# Design review: a minibinder against an EthD domain-containing protein

The target was an EthD domain-containing protein from Diaporthe.

Target sequence: MPVAFVAAYEKGSNVDKDYYVNKHIPLVTSTWNDPAMVRWTAATSLTEDDPYEAVFQAVFESKEALEKSLKDLGEEKNASFYEDAKKFSTKEPKVYHMEIRATSSS

Starting binder: NQQQQQGRPLTPEEKEEALAELRRRRARQREQAEQNVAAYAANPDVDPEEVEELERENREKLARRQREEEEAILAQ

Computed backbone of the complex, before any changes:
Amino acid sequence: MPVAFVAAYEKGSNVDKDYYVNKHIPLVTSTWNDPAMVRWTAATSLTEDDPYEAVFQAVFESKEALEKSLKDLGEEKNASFYEDAKKFSTKEPKVYHMEIRATSSS
Amino acid sequence: NQQQQQGRPLTPEEKEEALAELRRRRARQREQAEQNVAAYAANPDVDPEEVEELERENREKLARRQREEEEAILAQ
């Protein structure tokens, strides 16, 4: 059963959207780049009224695959992503692991 | 699938189909992995040696995972 890793920057994070899309996301996806990551998306808000300014979602083949992927990534590389986040956001992201119960593709 | 949950061996046809699907999926993931590194490499501040190391690491990681998955299918 596929799962989503979600990192969401809430309203008030003052996200530098260009840095996020052009610098941060390439750093994260090239470094993490796990074979079990089926796909990912990174989106920024269309309006200032949205509860989130930026959301990263990565789909993994299973909960076990996500857990293994996070262990393989390791604390050092994961911490480097949080350090890079300080360059574009005043707040840390909220992170969720979610079960994908429906999708347009298998 | 139902056969795997019961521990029943896969038929040769089921193995071939599973391998074909796995290879297609892993080919798409190789393309994704390459695109991810290319996007990183497009940044002018990025060290070319870091890019080469990422390319090597990602290629090896993908190859190892695919080899393990194929072996697991063949053993069923």

All structures and changes in binding were computed, and none was checked by measurement.

## Helix 2, the adjoining loop and helix 3

The first candidate carried V37M+Y40E+N43G. In the starting design, the initial reference, binder Val37 grazed target Ser30 and Asn33, while Tyr40 lay across target Pro26, Leu27 and Ser30. Binder Asn43 hydrogen-bonded to the target's Asn22 backbone and touched its Lys23. The predicted loss was large, and no reliable binding mode emerged. Trading a ring for a charge against a largely nonpolar patch, while stripping the loop of an amide, probably removed too much support.

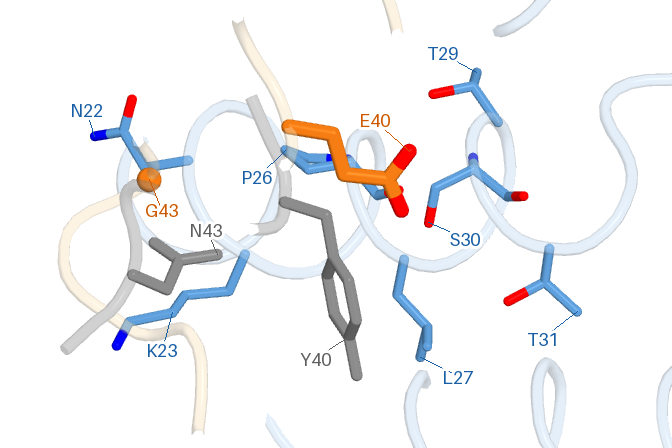
Y40E+N43G overlaid on the reference pose near target Asn22, Pro26 and Leu27, with old side chains gray, new ones orange and target residues blue. Only one of the repeated predictions is pictured each time, with dashes for its possible hydrogen bonds; the text counts only contacts that most of the models share.

In Q32G+A39M+E57R, binder Gln32 had bonded to the backbone of target Met37, Ala39 had rested on target Pro26, and Glu57 had lacked a steady partner. This candidate came out behind in the prediction. Met39 also reached target Trp40, and Arg57 bonded to the target's Thr31 backbone, but Gly32 lost contact. That loss, or repulsion between Arg57 and target Lys77, may have outweighed the additions.

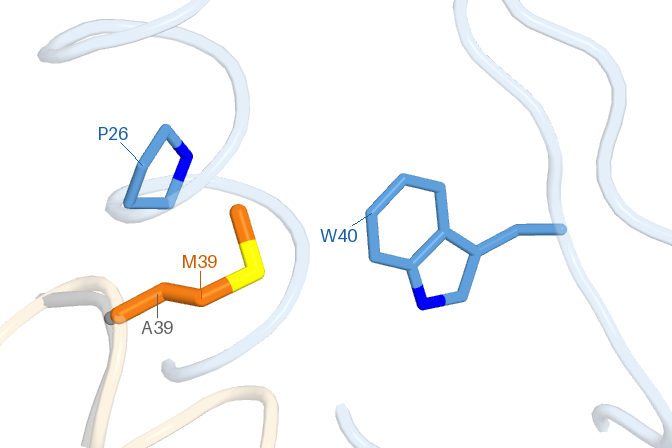
A39M beside target Pro26 and Trp40.

N36S+L62Q+R65K replaced binder Asn36, which touched target Thr29 and hydrogen-bonded to target Asn33 and Trp40, along with Leu62 and Arg65, both against target Pro35. Predicted binding was essentially unchanged. Ser36 lacked the amide's bonds, but Lys65 formed a salt bridge with target Glu61, possibly compensating.

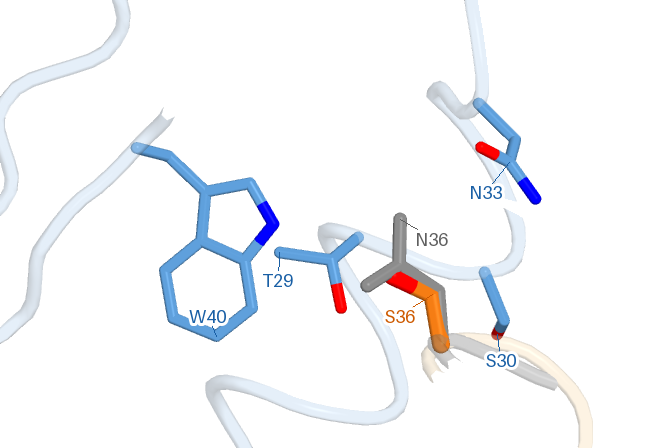
N36S among target Thr29, Ser30, Asn33 and Trp40.

R25K+Y40F+N58I altered the binder's Tyr40 ring, its Arg25, paired with target Glu61, and its Asn58, bonded to the target's Ser30 backbone. The set was expected to reduce affinity. The salt bridge and ring packing survived, pointing to the missing tyrosine hydroxyl or the hydrogen bond that Ile58 could not make as possible causes.

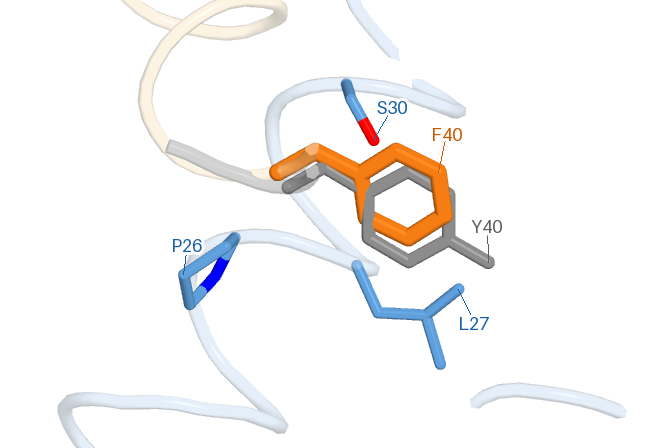
Y40F against target Pro26, Leu27 and Ser30.

With R26K+L62D, the substitutions fell on binder Arg26, salt-bridged to target Glu61, and Leu62, against target Pro35. Binding was predicted to be severely impaired, and the binder could not be placed with confidence. Lysine kept the positive charge, so the carboxylate facing a nonpolar proline was the likelier problem.

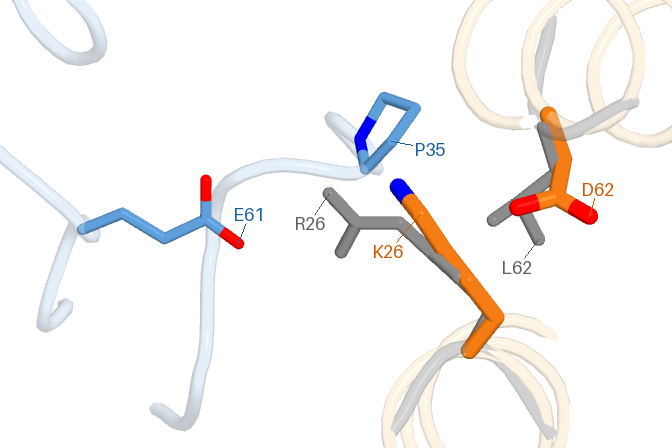
R26K+L62D overlaid on the reference pose near target Pro35 and Glu61.

Q32R+A39K+R65D changed the binder residues that met target Met37, Pro26 and Pro35, respectively. It fell far behind in the prediction. No dependable complex was available to explain why, though new charges beside the target prolines may have been costly to bury.

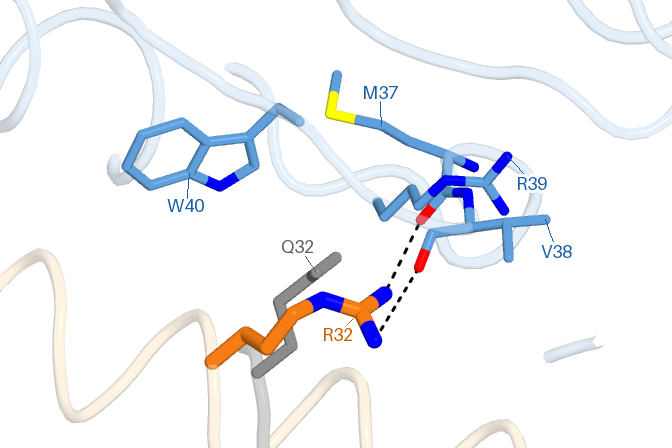
Q32R near target Met37, Val38, Arg39 and Trp40.

## Around target Trp32, Asn33 and Trp40

Before N36L+A39I+K61Y, binder Asn36 bridged target Asn33 and Trp40, Ala39 met target Pro26, and Lys61 bonded to the target's Trp32 backbone. A large predicted loss followed, with no convincing arrangement of the chains. Leucine could not supply the amide's hydrogen bonds, and the added bulk may have crowded the interface.

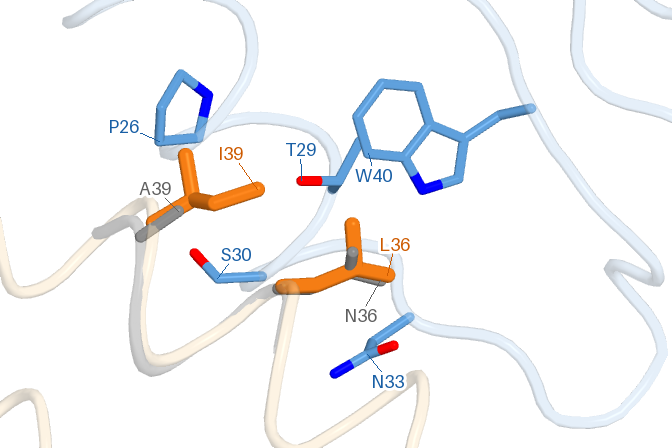
N36L+A39I overlaid on the reference pose near target Pro26, Asn33 and Trp40.

N36D+K61R+E69V changed the same binder Asn36 and Lys61, plus Glu69, which sat near the like-charged target Glu61. It was expected to reduce affinity sharply, and its placement was uncertain. Aspartate resembles asparagine in shape but is charged and lacks its side-chain donor, which may have mattered more than any relief from repulsion.

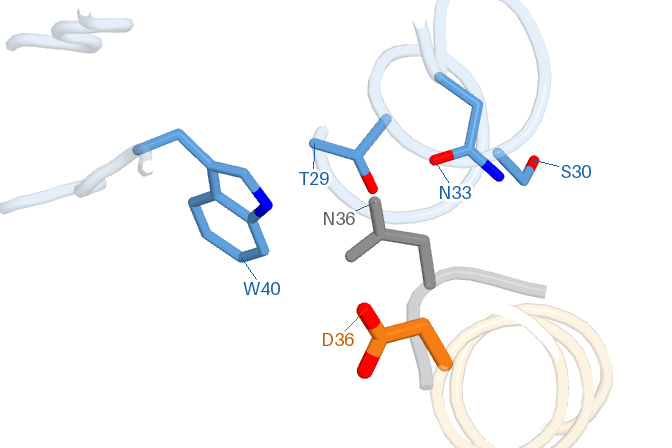
N36D overlaid on the reference pose near target Thr29, Asn33 and Trp40.

## Around target Pro35 and Glu61

R26M+P44D replaced binder Arg26, a partner of target Glu61, and the loop's Pro44, which had no lasting contact. The pair came out ahead in the prediction and became the reference. Met26 only brushed target Pro35, Asp44 found no steady partner, and binder Gln29 gained a bond to the target's Met37 backbone. The Arg26 salt bridge appeared dispensable, but the contacts did not clearly explain the gain.

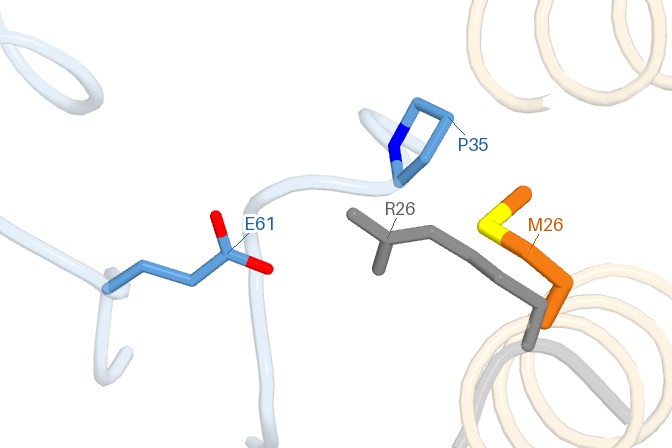
R26M near target Pro35 and Glu61.

For E34R+L54T+L62F, binder Glu34 had been free of steady contacts, Leu54 had lain on target Ser30, and Leu62 on target Pro35. The combination was predicted to improve binding and was carried forward. Phe62 packed against Pro35, Thr54 only skimmed Ser30, Arg34 stayed unengaged, and binder Arg65 gained a salt bridge with target Asp34. Aromatic faces pack well on proline rings, making Phe62 a plausible contributor, though it was never isolated.

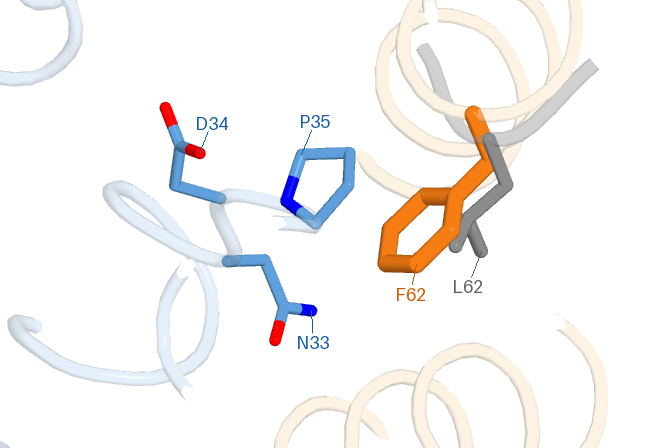
L62F beside target Asn33, Asp34 and Pro35.

A39Q+F62M exchanged the binder residues resting on target Pro26 and Pro35. The result was a large predicted loss. Both replacements still touched their prolines, but binder Arg65 lost its bridge to target Asp34. Flexible methionine may have fitted less well than a ring, or glutamine may have been too large.

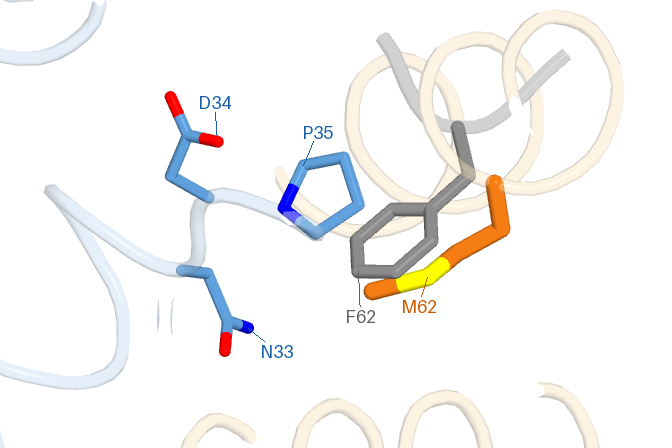
F62M beside target Asn33, Asp34 and Pro35.

## The flanks at target Lys77 and Glu61

Q29H+A39P+E57Y involved binder Gln29, then contacting target Met37 and Val38, Ala39 on target Pro26, and Glu57, by now paired with target Lys77. This candidate finished far behind in the prediction. The binder shifted, with Tyr57 against target Thr31, Leu73 and Lys77 and His29 against target Pro35. Pro39 lost contact, and binder Arg25 and Gln32 lost their polar bonds to the target. Proline may have distorted helix 2.

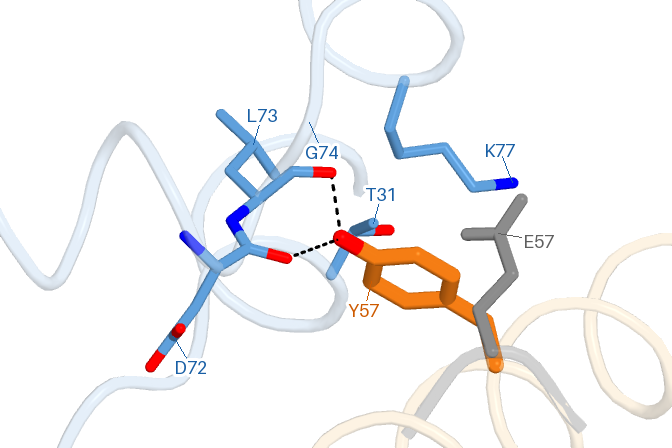
E57Y near target Thr31, Leu73 and Lys77, with the old binder overlaid on the new pose.

Q35R+R65Y replaced binder Gln35, which had no regular partner, and Arg65, which engaged target Asp34 and Pro35. The prediction stayed about level, and the reference was retained. Arg35 made no steady contact, while Tyr65 lay on Pro35 and hydrogen-bonded to target Glu61, perhaps an even trade for the salt bridge.

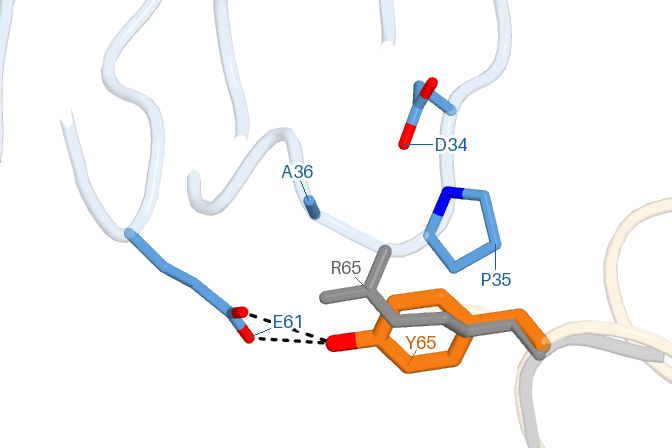
R65Y among target Asp34, Pro35, Ala36 and Glu61.

Q2L+R65Y+Q66V combined that same Arg65 substitution with changes at binder Gln2 and Gln66, neither in steady contact. It was expected to enhance affinity and became the reference. Tyr65 again met target Pro35 and Glu61, binder Thr54 settled onto target Ser30, and binder Lys61 gained a bond to the target's Thr31 backbone. Leu2 and Val66 stayed off the target, so the contrast with the preceding candidate suggested indirect effects from them or from keeping Gln35.

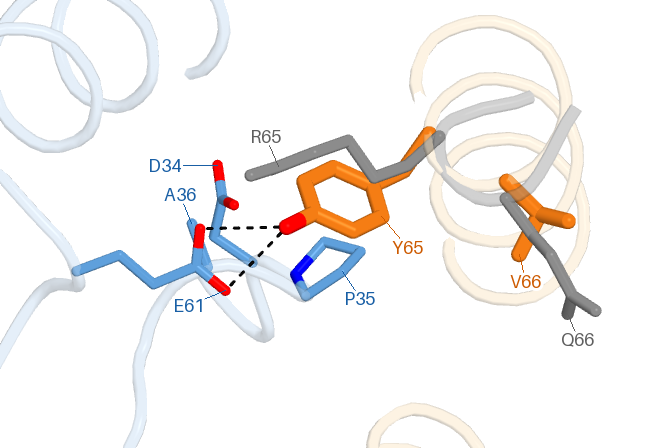
R65Y+Q66V near target Asp34, Pro35, Ala36 and Glu61.

## Along the target from Asn22 to Pro35

In A33Q+A39L+F62Y, the backbone of binder Ala33 had bonded to target Asn33, while Ala39 and Phe62 had covered target Pro26 and Pro35. The set was predicted to impair binding greatly. Those contacts persisted, but binder Thr54 lost its packing on target Ser30, and Lys61 its bonds to target Thr31 and Trp32. Larger side chains may have eased helix 3 away.

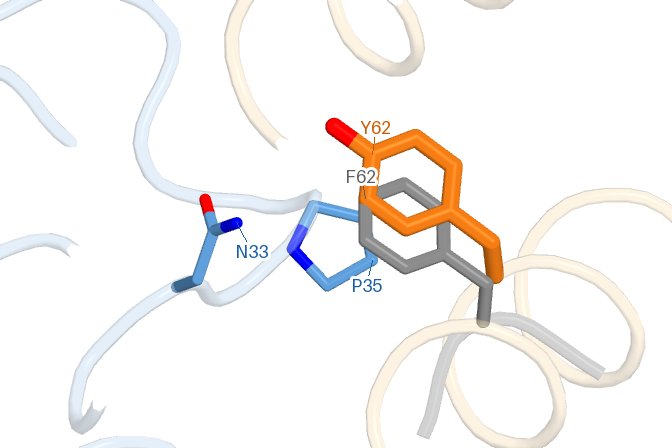
F62Y beside target Asn33 and Pro35.

N36S+N43S+Y65K replaced binder residues that hydrogen-bonded to the target: Asn36 to Asn33 and Trp40, Asn43 to Asn22, and Tyr65 to Glu61. The predicted loss was large. Ser36 bonded to target Thr29 instead and Lys65 paired with target Glu61, but Ser43 lost the backbone bond and binder Asp45 its bridge to target Lys23. The serines were probably too short to reach the original partners.

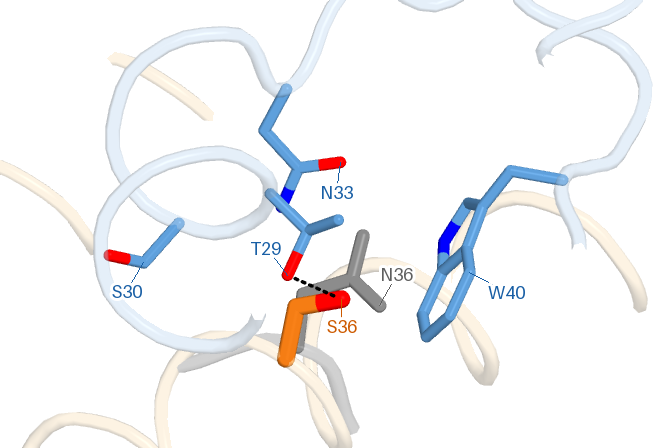
N36S among target Thr29, Ser30, Asn33 and Trp40.

N36S+Y40F shortened the binder's link to target Asn33 and Trp40 and removed the hydroxyl from its ring over target Pro26, Leu27 and Ser30. It was expected to reduce affinity substantially. Ser36 bonded to target Thr29 and Phe40 kept its packing, but binder Lys61 lost its bond to target Trp32. Since N36S had once appeared in a neutral candidate, its cost may have depended on context, or Y40F may have borne much of the blame.

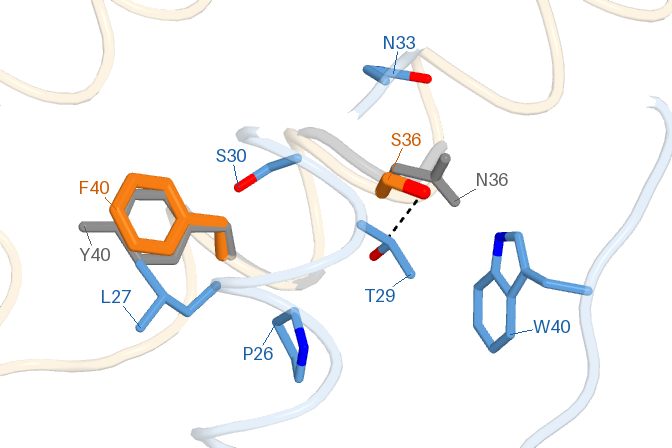
N36S+Y40F near target Pro26, Leu27, Thr29, Asn33 and Trp40.

## The whole interface

The best design carried Q2L+R26M+E34R+P44D+L54T+L62F+R65Y+Q66V. It came out far ahead of the start in the prediction, with a confidently modelled interface.

Final binder: NLQQQQGRPLTPEEKEEALAELRRRMARQREQARQNVAAYAANDDVDPEEVEETERENREKFARYVREEEEAILAQ

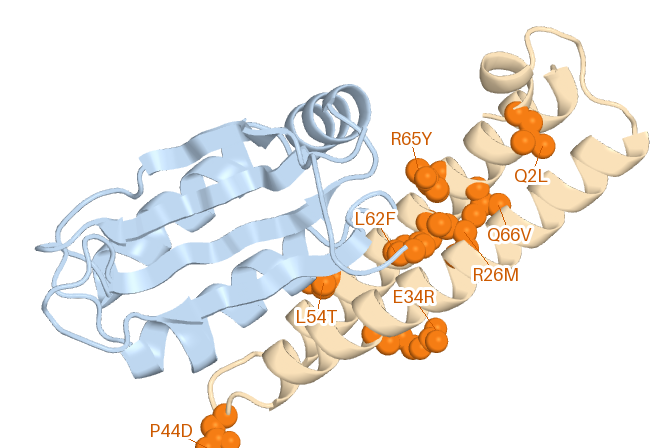
The final complex, with the target pale blue, the binder pale orange and side chains that differ from the start as orange spheres.

The predictions favored keeping the binder's helix 2 core: Asn36 bonded to target Asn33 and Trp40, a small Ala39 on target Pro26, and Tyr40 across target Pro26, Leu27 and Ser30. They also favored designs with aromatic Phe62 and Tyr65 against target Pro35. Around these, the polar side chains of binder Gln29, Gln32, Asn43, Asn58 and Lys61 bonded to the target's backbone. Binder Arg25, Asp45, Glu57 and Glu68 supplied charges complementary to target Glu61, Lys23, Lys77 and Lys68, respectively.

The predictions disfavored every candidate that replaced binder Ala39, Tyr40 or Asn43, put leucine at position 36, or put aspartate at 36, 62 or 65. Because substitutions always came in groups, these preferences remained inferences about individual positions.